# A minibinder on the edge strand of archaeal TATA-box-binding protein

The binder covered an exposed β-strand of archaeal TATA-box-binding protein, the loop leading into it and the neighboring helix. The starting design, a 94-residue minibinder, paired its first strand with the target strand through backbone hydrogen bonds. All structures and binding outcomes described here were computed from models of the complex, not measured.

Target sequence: MKRINFRIENIVASANLGMELDLYTLGKKLANVEYEPEQFPGAILKLRNPRASLLLFKNGKIICTGCRTEKEVRKAINQAVAILRKAQKK

Starting binder: SIDIDMRYRMVLDLDGGRKRVVDVEISDGKLTLEVYDEDDDDVFRIESPEDVEDEEKREVVIKALQAFREVLKEQGSSPEVIEAVEKALSKLMQ

Co-folded model of the target and the binder:
């Protein structure tokens, strides 16, 4: 029986939240969101548990990177959705 | 619910310290992949695994997907993701 030296190094996940994102307001309101439109048209949300980086786009598309399992991806996206919905409920 | 498309980057260590990179995308139950070796050489892309005609490439794809399936099972991945891999393997192995 041979050992498999094969591993998932990274998962890039994309999803559509079905809502527009106010990137300027999110970047001002949330300390863990960086929005520098002169450098990149999206915002970057950083999470710590799981450790992940999410690209946020105005049209509600998000791209999650840095996870190595499907479970981590889903946890990160669910956290992001909760954070973003709360921030935009005003 | 939110539909999530995932692209996996997987690495296989080869003899002599070389690495094979396998990028797999699973979207709406369909699987595509790209394979290349770190030593350089041709990158080949397979958008429909069941249509691989080159026998050497077919064997590389089968082995990569078999290893991927085992990793997914060890991680407790969702049945939908595992089923997409098994469907592709079934068509490749007839």
């Amino acid at each position: 029986m041979k050992r498999i030296n094969f591993r998932i190094e990274n998962i890039v996940a994309s999803a559509n939240l079905g809502m527009e994102l106010d990137l300027y307001t999110l970047g001002k309101k949330l300390a863990n969101v960086e929005y520098e439109p002169e450098q990149f048209p999206g915002a970057i949300l950083k999470l710590r548990n799981p450790r992940a980086s999410l690209l946020l786009f105005k049209n509600g598309k998000i791209i999650c990177t840095g996870c190595r399992t499907e479970k981590e991806v889903r946890k990160a996206i669910n956290q992001a959705v909760a954070i973003l919905r709360k921030a935009q409920k005003k | 619910s939110i539909d999530i498309d995932m692209r996996y980057r997987m690495v296989l260590d080869l003899d002599g310290g070389r690495k094979r990179v396998v990028d797999v995308e699973i979207s709406d139950g369909k699987l595509t992949l790209e394979v290349y070796d770190e030593d350089d050489d041709d990158v080949f892309r397979i958008e429909s695994p069941e249509d691989v005609e080159d026998e050497e490439k077919r064997e590389v794809v089968i082995k990569a997907l078999q290893a991927f399936r085992e990793v997914l099972k060890e991680q407790g991945s969702s049945p939908e993701v595992i089923e997409a891999v098994e469907k592709a393997l079934s068509k490749l192995m007839q």

Each round applied a pair of swaps to the incumbent, the best design up to that point. Residues belong to the binder unless labeled as the target's.

## Strand 1 and the contacts beside the target helix

Round 1 tested D5L/Q75W. D5 paired through its backbone with target S14, while Q75 hydrogen-bonded to the backbone of target R68 and rested against target T69. The swaps sharply reduced predicted binding and were dropped. L5 kept the strand pairing. W75 touched target I8, I11, R68 and T69 but lost the hydrogen bond, and M6 and Y8 each lost a hydrophobic contact, suggesting that the bulky ring disturbed its neighbors.

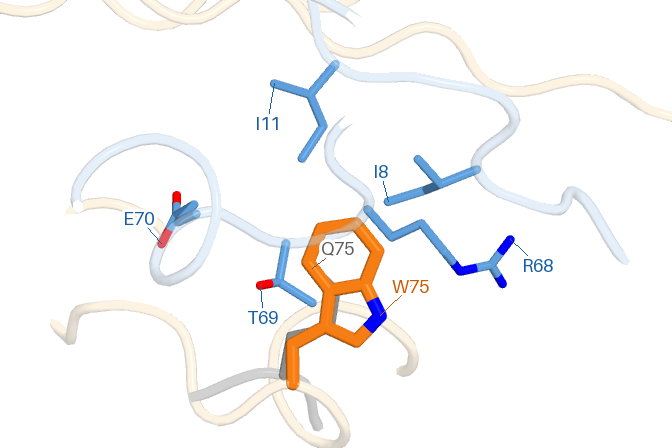
Q75W is shown with target I8, I11, R68, T69 and E70, with the old side chain in gray, the new one in orange and target residues in blue. The close-ups each come from a single predicted structure, whose polar contacts are dashed; the text goes by what most predictions agree on, which may be fewer bonds.

Round 2 tested D3M/S78I. D3 grazed target S14, A15 and N16, and S78 hydrogen-bonded to target E70 through both backbone and side chain. With these swaps modeled, the binder appeared to fall far short of the incumbent. M3 remained peripheral, and I78 kept only the backbone bond. Losing the serine hydroxyl may have been costly, even though Y8 and S77 formed new hydrogen bonds to target E70.

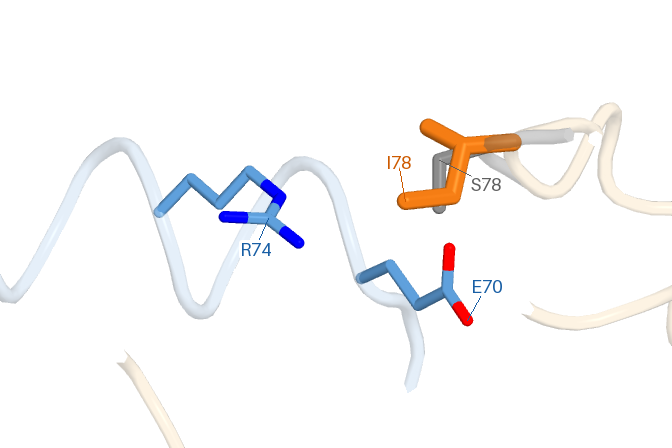
S78I is shown with target E70 and R74.

Round 3 combined R9Y/S78H, replacing the same serine and an arginine whose backbone paired with target E9 and N10. Modeling suggested that the binder lost affinity. Y9 preserved the pairing and added packing against target N10 and V12. H78, like isoleucine, lacked the side-chain bond to target E70, again suggesting that a small hydroxyl suited this carboxylate.

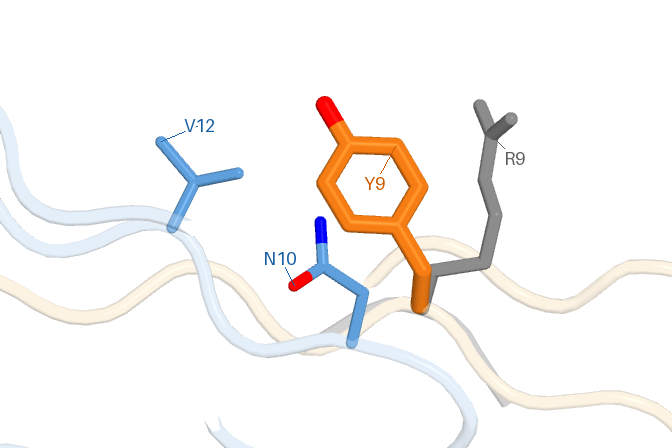
R9Y is shown with target N10 and V12.

Round 4 tested I4F/D5L. I4 lay against R74 and I77 of the target helix, and D5 paired with target S14. The modeled complex appeared less stable than the incumbent's. F4 additionally reached target A15 and L5 stayed paired, but M6 lost contact with target R74 and D13 lost its backbone bond to target N5. The ring may have crowded M6, or the leucine may have been poorly suited to its position.

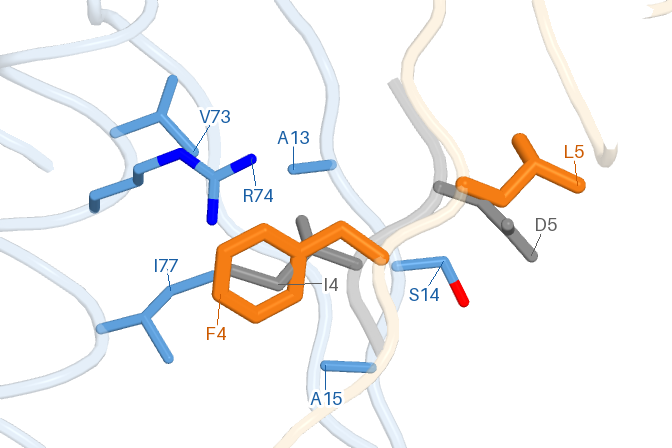
I4F and D5L are shown with target A13, S14, A15, V73, R74 and I77.

## The surface around target F6 and I8

Round 5 tested R7N/A67F. The backbone of R7 paired with target V12, and A67 touched target F6. The swaps reduced predicted binding, so the starting design remained the incumbent. N7 stayed paired, and F67 contacted target I4 as well as target F6. These contacts did not explain the decline.

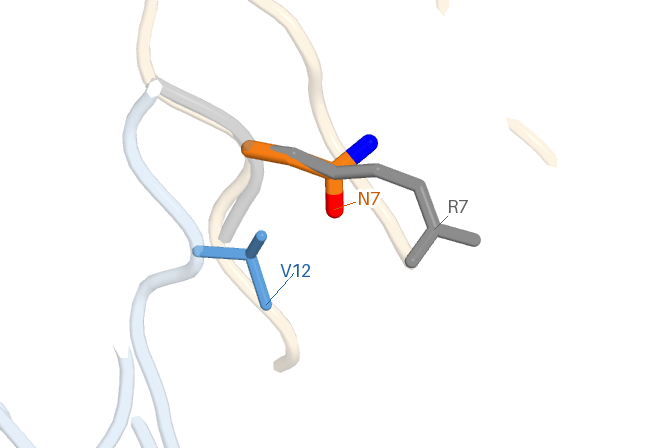
R7N is shown with target V12.

Round 6 tested M10E/S77V. M10 nestled against target F6 and I8, whereas S77 only brushed target E70. The variant appeared to bind far less well than the incumbent in the prediction. No reliable binding arrangement emerged, so its contacts could not be assessed. A carboxylate between two hydrophobic target side chains was a plausible cause, since burying a charge strips it of water.

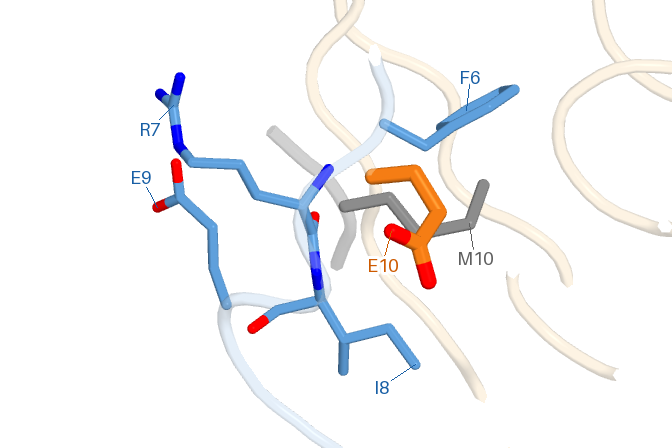
M10E is shown with target F6, R7, I8 and E9.

Round 7 tested R9Y/F68Y. R9 paired with target E9 and N10, and F68 lay against target I8. Modeling suggested a large loss of affinity, and the binder could not be placed with confidence. Because R9Y had been compatible with a defined complex in round 3, suspicion fell on the hydroxyl added at position 68.

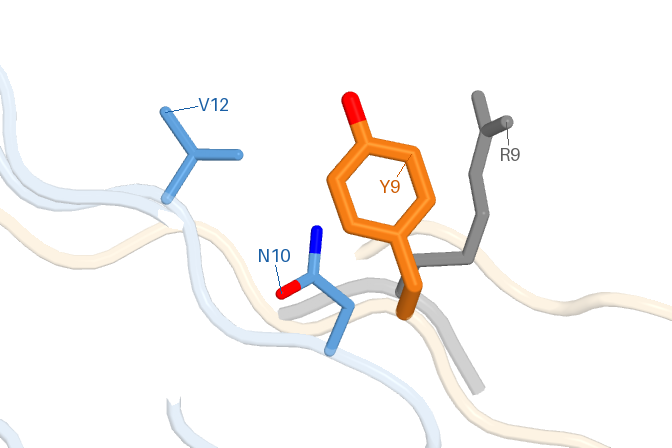
R9Y is shown with target N10 and V12.

Round 8 tested Y8F/S48G. Y8 packed against target I8 and I11, while S48 had no persistent contact with the target. The modeled complex appeared more stable than the incumbent's, and both swaps were carried forward. F8 kept both contacts, and G48 stayed out of the interface. Elsewhere, I2 reached target V81 and the binder's own V81 met target E70, although D13 lost its backbone bond to target N5. Removing a hydroxyl near two isoleucines plausibly helped, but an indirect effect of the glycine could not be excluded.

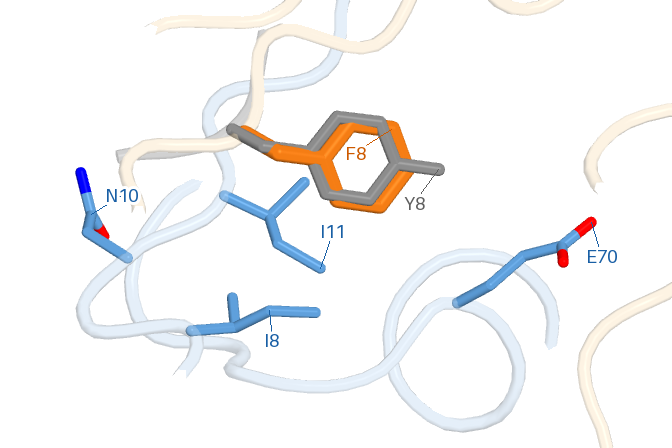
Y8F is shown with target I8, N10, I11 and E70.

Round 9 applied M10F/K19S to the new incumbent. M10 contacted target F6 and I8, and K19 sat near the similarly charged target R7. The swaps greatly reduced predicted binding. S19 removed the like-charge pairing, but F10 no longer touched target I8. Despite new contacts elsewhere, target R7 lost its backbone bond and packing with V11 and its salt bridge with D13. The rigid ring may have distorted the strand where flexible methionine had fitted.

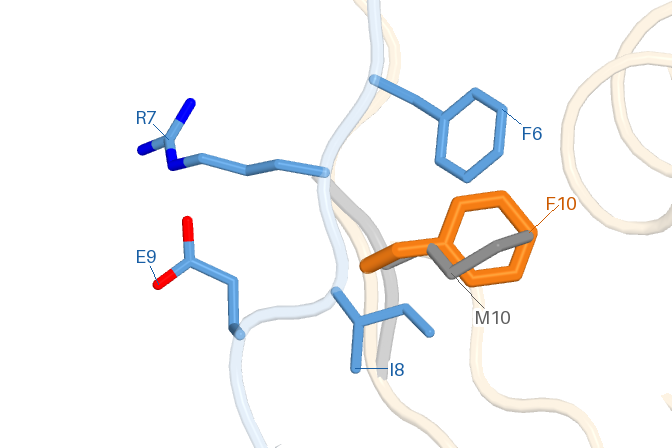
M10F is shown with target F6, R7, I8 and E9.

Round 10 tested D5Y/V22D. D5 paired with target S14, and V22 rested on target F6. With these swaps, the modeled binder appeared to underperform the incumbent by a wide margin. Y5 stayed paired, but D22 made no lasting target contact, and the salt bridge from D13 to target R7 disappeared. Replacing a hydrophobic partner of target F6 with a charge was a likely contributor.

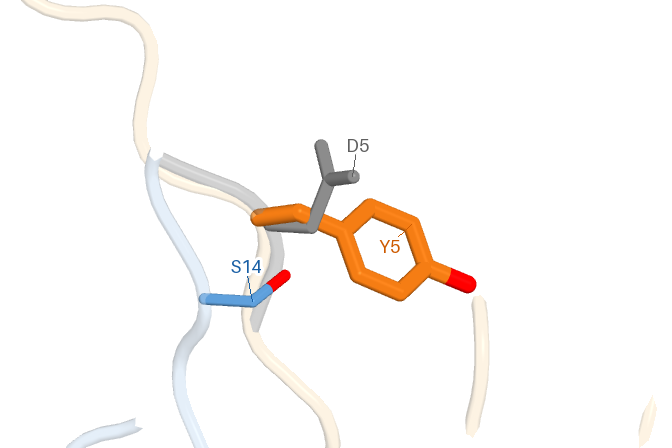
D5Y is shown with target S14.

Round 11 tested F68Y/L72V, at two helix positions that only grazed target I8 in this incumbent. Modeling suggested a steep loss of affinity, with no dependable placement of the binder. This repeated the result of F68Y with a different partner swap. Given the light target contact, the hydroxyl may have upset the binder's own packing.

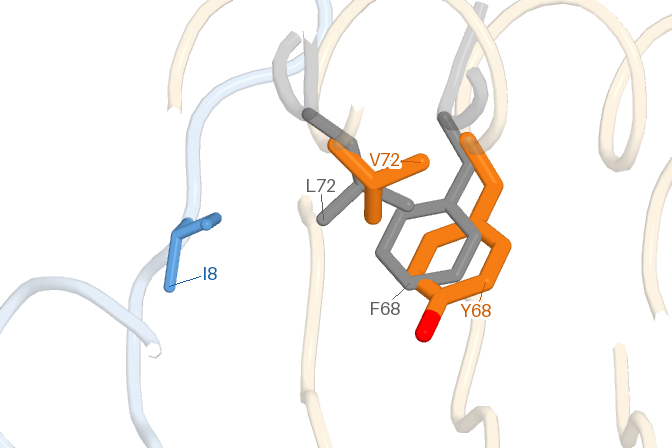
F68Y and L72V are shown with target I8.

## Side chains along the paired strand

Round 12 tested M6K/R9M. M6 packed among target I11, E70, V73 and R74, and R9 paired with target E9 and N10. The modeled complex appeared much less stable than the incumbent's. M9 stayed paired and added packing on target N10. K6 formed a salt bridge with target E70 but gave up the other contacts, and I4 lost touch with target R74. The ion pair apparently did not compensate for the lost packing.

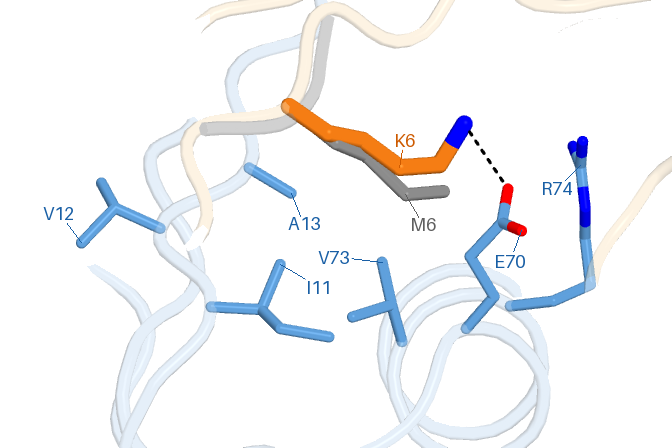
M6K is shown with target I11, V12, A13, E70, V73 and R74.

Round 13 tested I4L/M6K, changing that methionine together with the isoleucine that lay against target R74 and I77. The swaps reduced predicted binding. L4 touched target A15 and I77 but not target R74, and I2 lost contact with target V81. K6 again engaged only target E70, supporting the inference that this site preferred a nonpolar side chain.

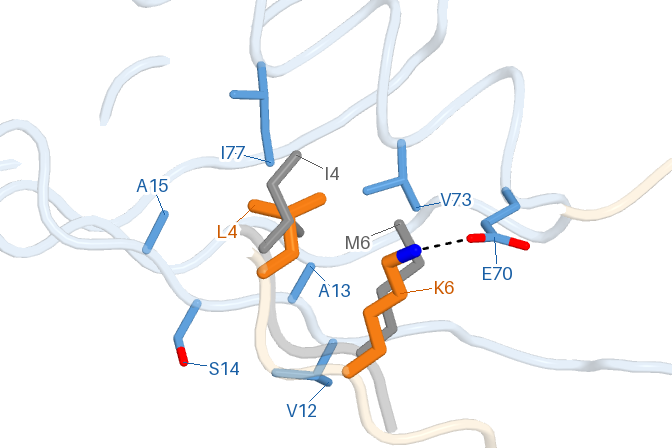
M6K and I4L are shown with target V12, A13, S14, A15, E70, V73 and I77.

Round 14 tested V11Y/Q75R. V11 paired with target R7 and packed against target R7 and E9, while Q75 touched target T69. The modeled binder appeared to trail the incumbent badly. Y11 reproduced the valine's contacts, whereas R75 had no stable target contact. Arginine may have been disfavored near the positively charged target R68, though the tyrosine could also have contributed.

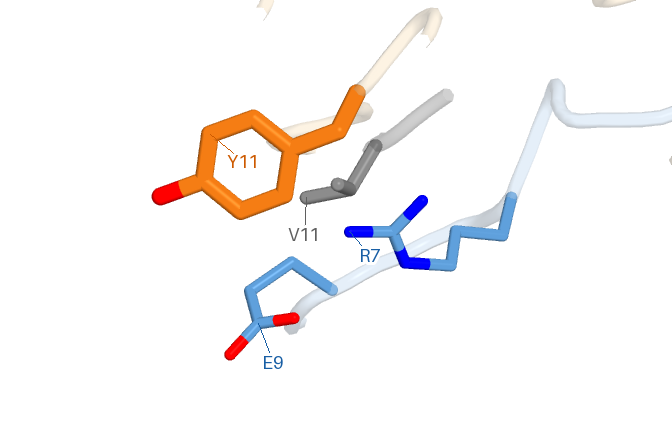
V11Y is shown with target R7 and E9.

Round 15 tested L12Y/A67I. L12 contacted target I4, N5 and F6, and A67 also touched target F6. Modeling suggested that the binder roughly retained its affinity, and the incumbent was kept. Both new side chains still met target F6, but Y12 lost the other contacts and D13 lost its salt bridge to target R7. These positions seemed to tolerate added bulk, unless the two effects canceled.

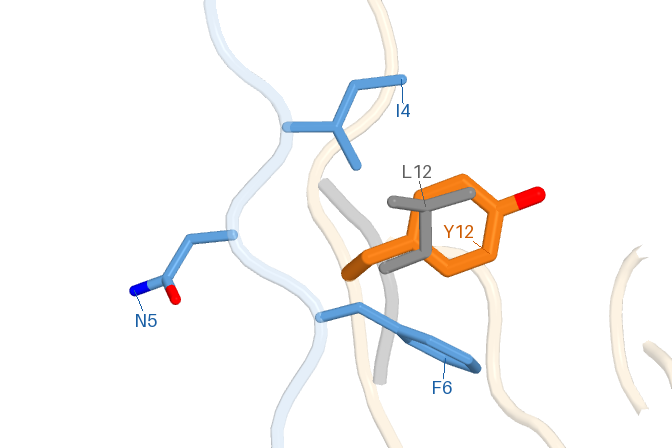
L12Y is shown with target I4, N5 and F6.

Round 16 tested V11S/S78N. V11 lay against target R7 and E9, and S78 hydrogen-bonded to target E70. The modeled complex appeared less stable than the incumbent's. S11 stayed paired and gained a hydrogen bond to target E9, but stopped packing against target R7. N78 touched target R74 yet, like the earlier replacements, kept only the backbone bond to target E70. Either loss could have outweighed the gains.

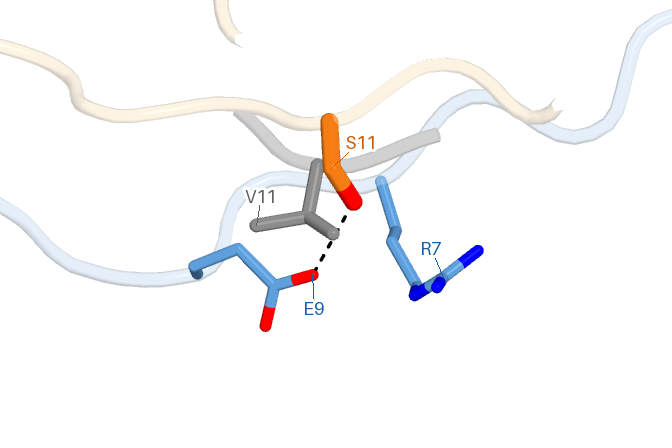
V11S is shown with target R7 and E9.

Round 17 tested D3N/L12A. D3 skimmed target S14, A15 and N16, and L12 contacted target I4, N5 and F6. The swaps boosted predicted binding and were carried forward. N3 remained peripheral, and A12 touched only target F6. New contacts joined M10 to target R7, L14 to target I4 and R20 to target F6. The smaller side chain may have let the target loop settle against its other neighbors, although removing the charge at position 3 could also have mattered.

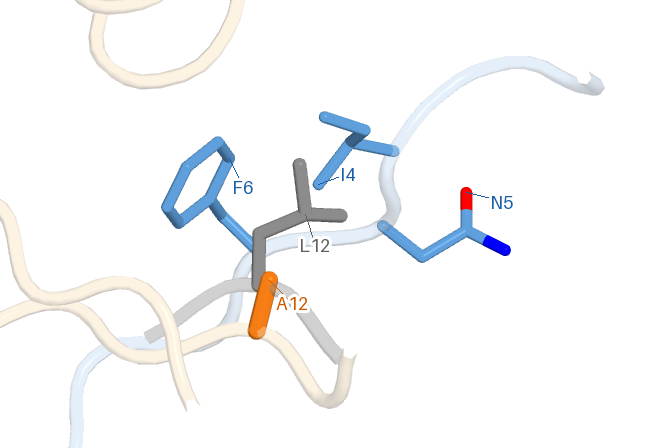
L12A is shown with target I4, N5 and F6.

## What the target favored

The best design overall carried D3N/Y8F/L12A/S48G. It was predicted to bind better than the starting design, with a confidently modeled interface.

Final binder: SINIDMRFRMVADLDGGRKRVVDVEISDGKLTLEVYDEDDDDVFRIEGPEDVEDEEKREVVIKALQAFREVLKEQGSSPEVIEAVEKALSKLMQ

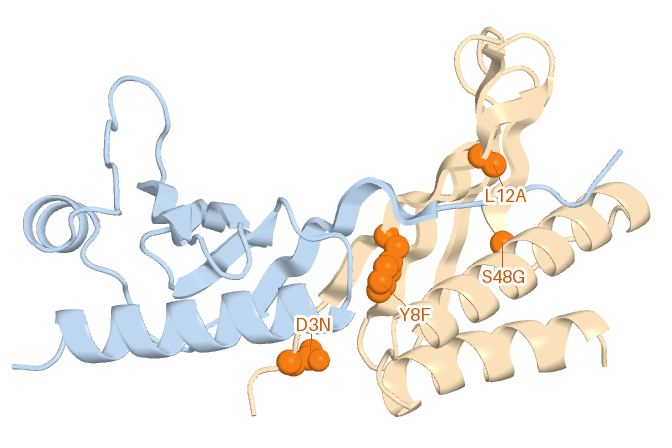
The final complex is shown with the target in pale blue, the binder in pale orange and the side chains that differ from the start as orange spheres.

Because swaps always came in pairs, preferences at single positions remained inferences. The predictions favored a strand paired with target R7 through S14 by the backbones of positions 5, 7, 9 and 11, with nonpolar side chains alongside. These were isoleucine at 4 and methionine at 6 against the target helix, phenylalanine at 8 against target I11, flexible methionine at 10 against target F6 and I8, and valine at 11 against target R7 and E9. Target F6 was also well served by valine at 22, and alanine sufficed at 12. Among polar contacts, the predictions favored serine at 78 for target E70 and glutamine at 75 beside target R68 and T69, and the best design retained the salt bridge from D13 to target R7.

The predictions disfavored designs with a charge at 6, 10 or 22, tyrosine at 68, or a hydrophobic replacement for D5. Larger rings at 4, 9, 67 and 75 reached more of the target, yet the designs carrying them were all predicted to bind less well, so added contact alone was a poor guide.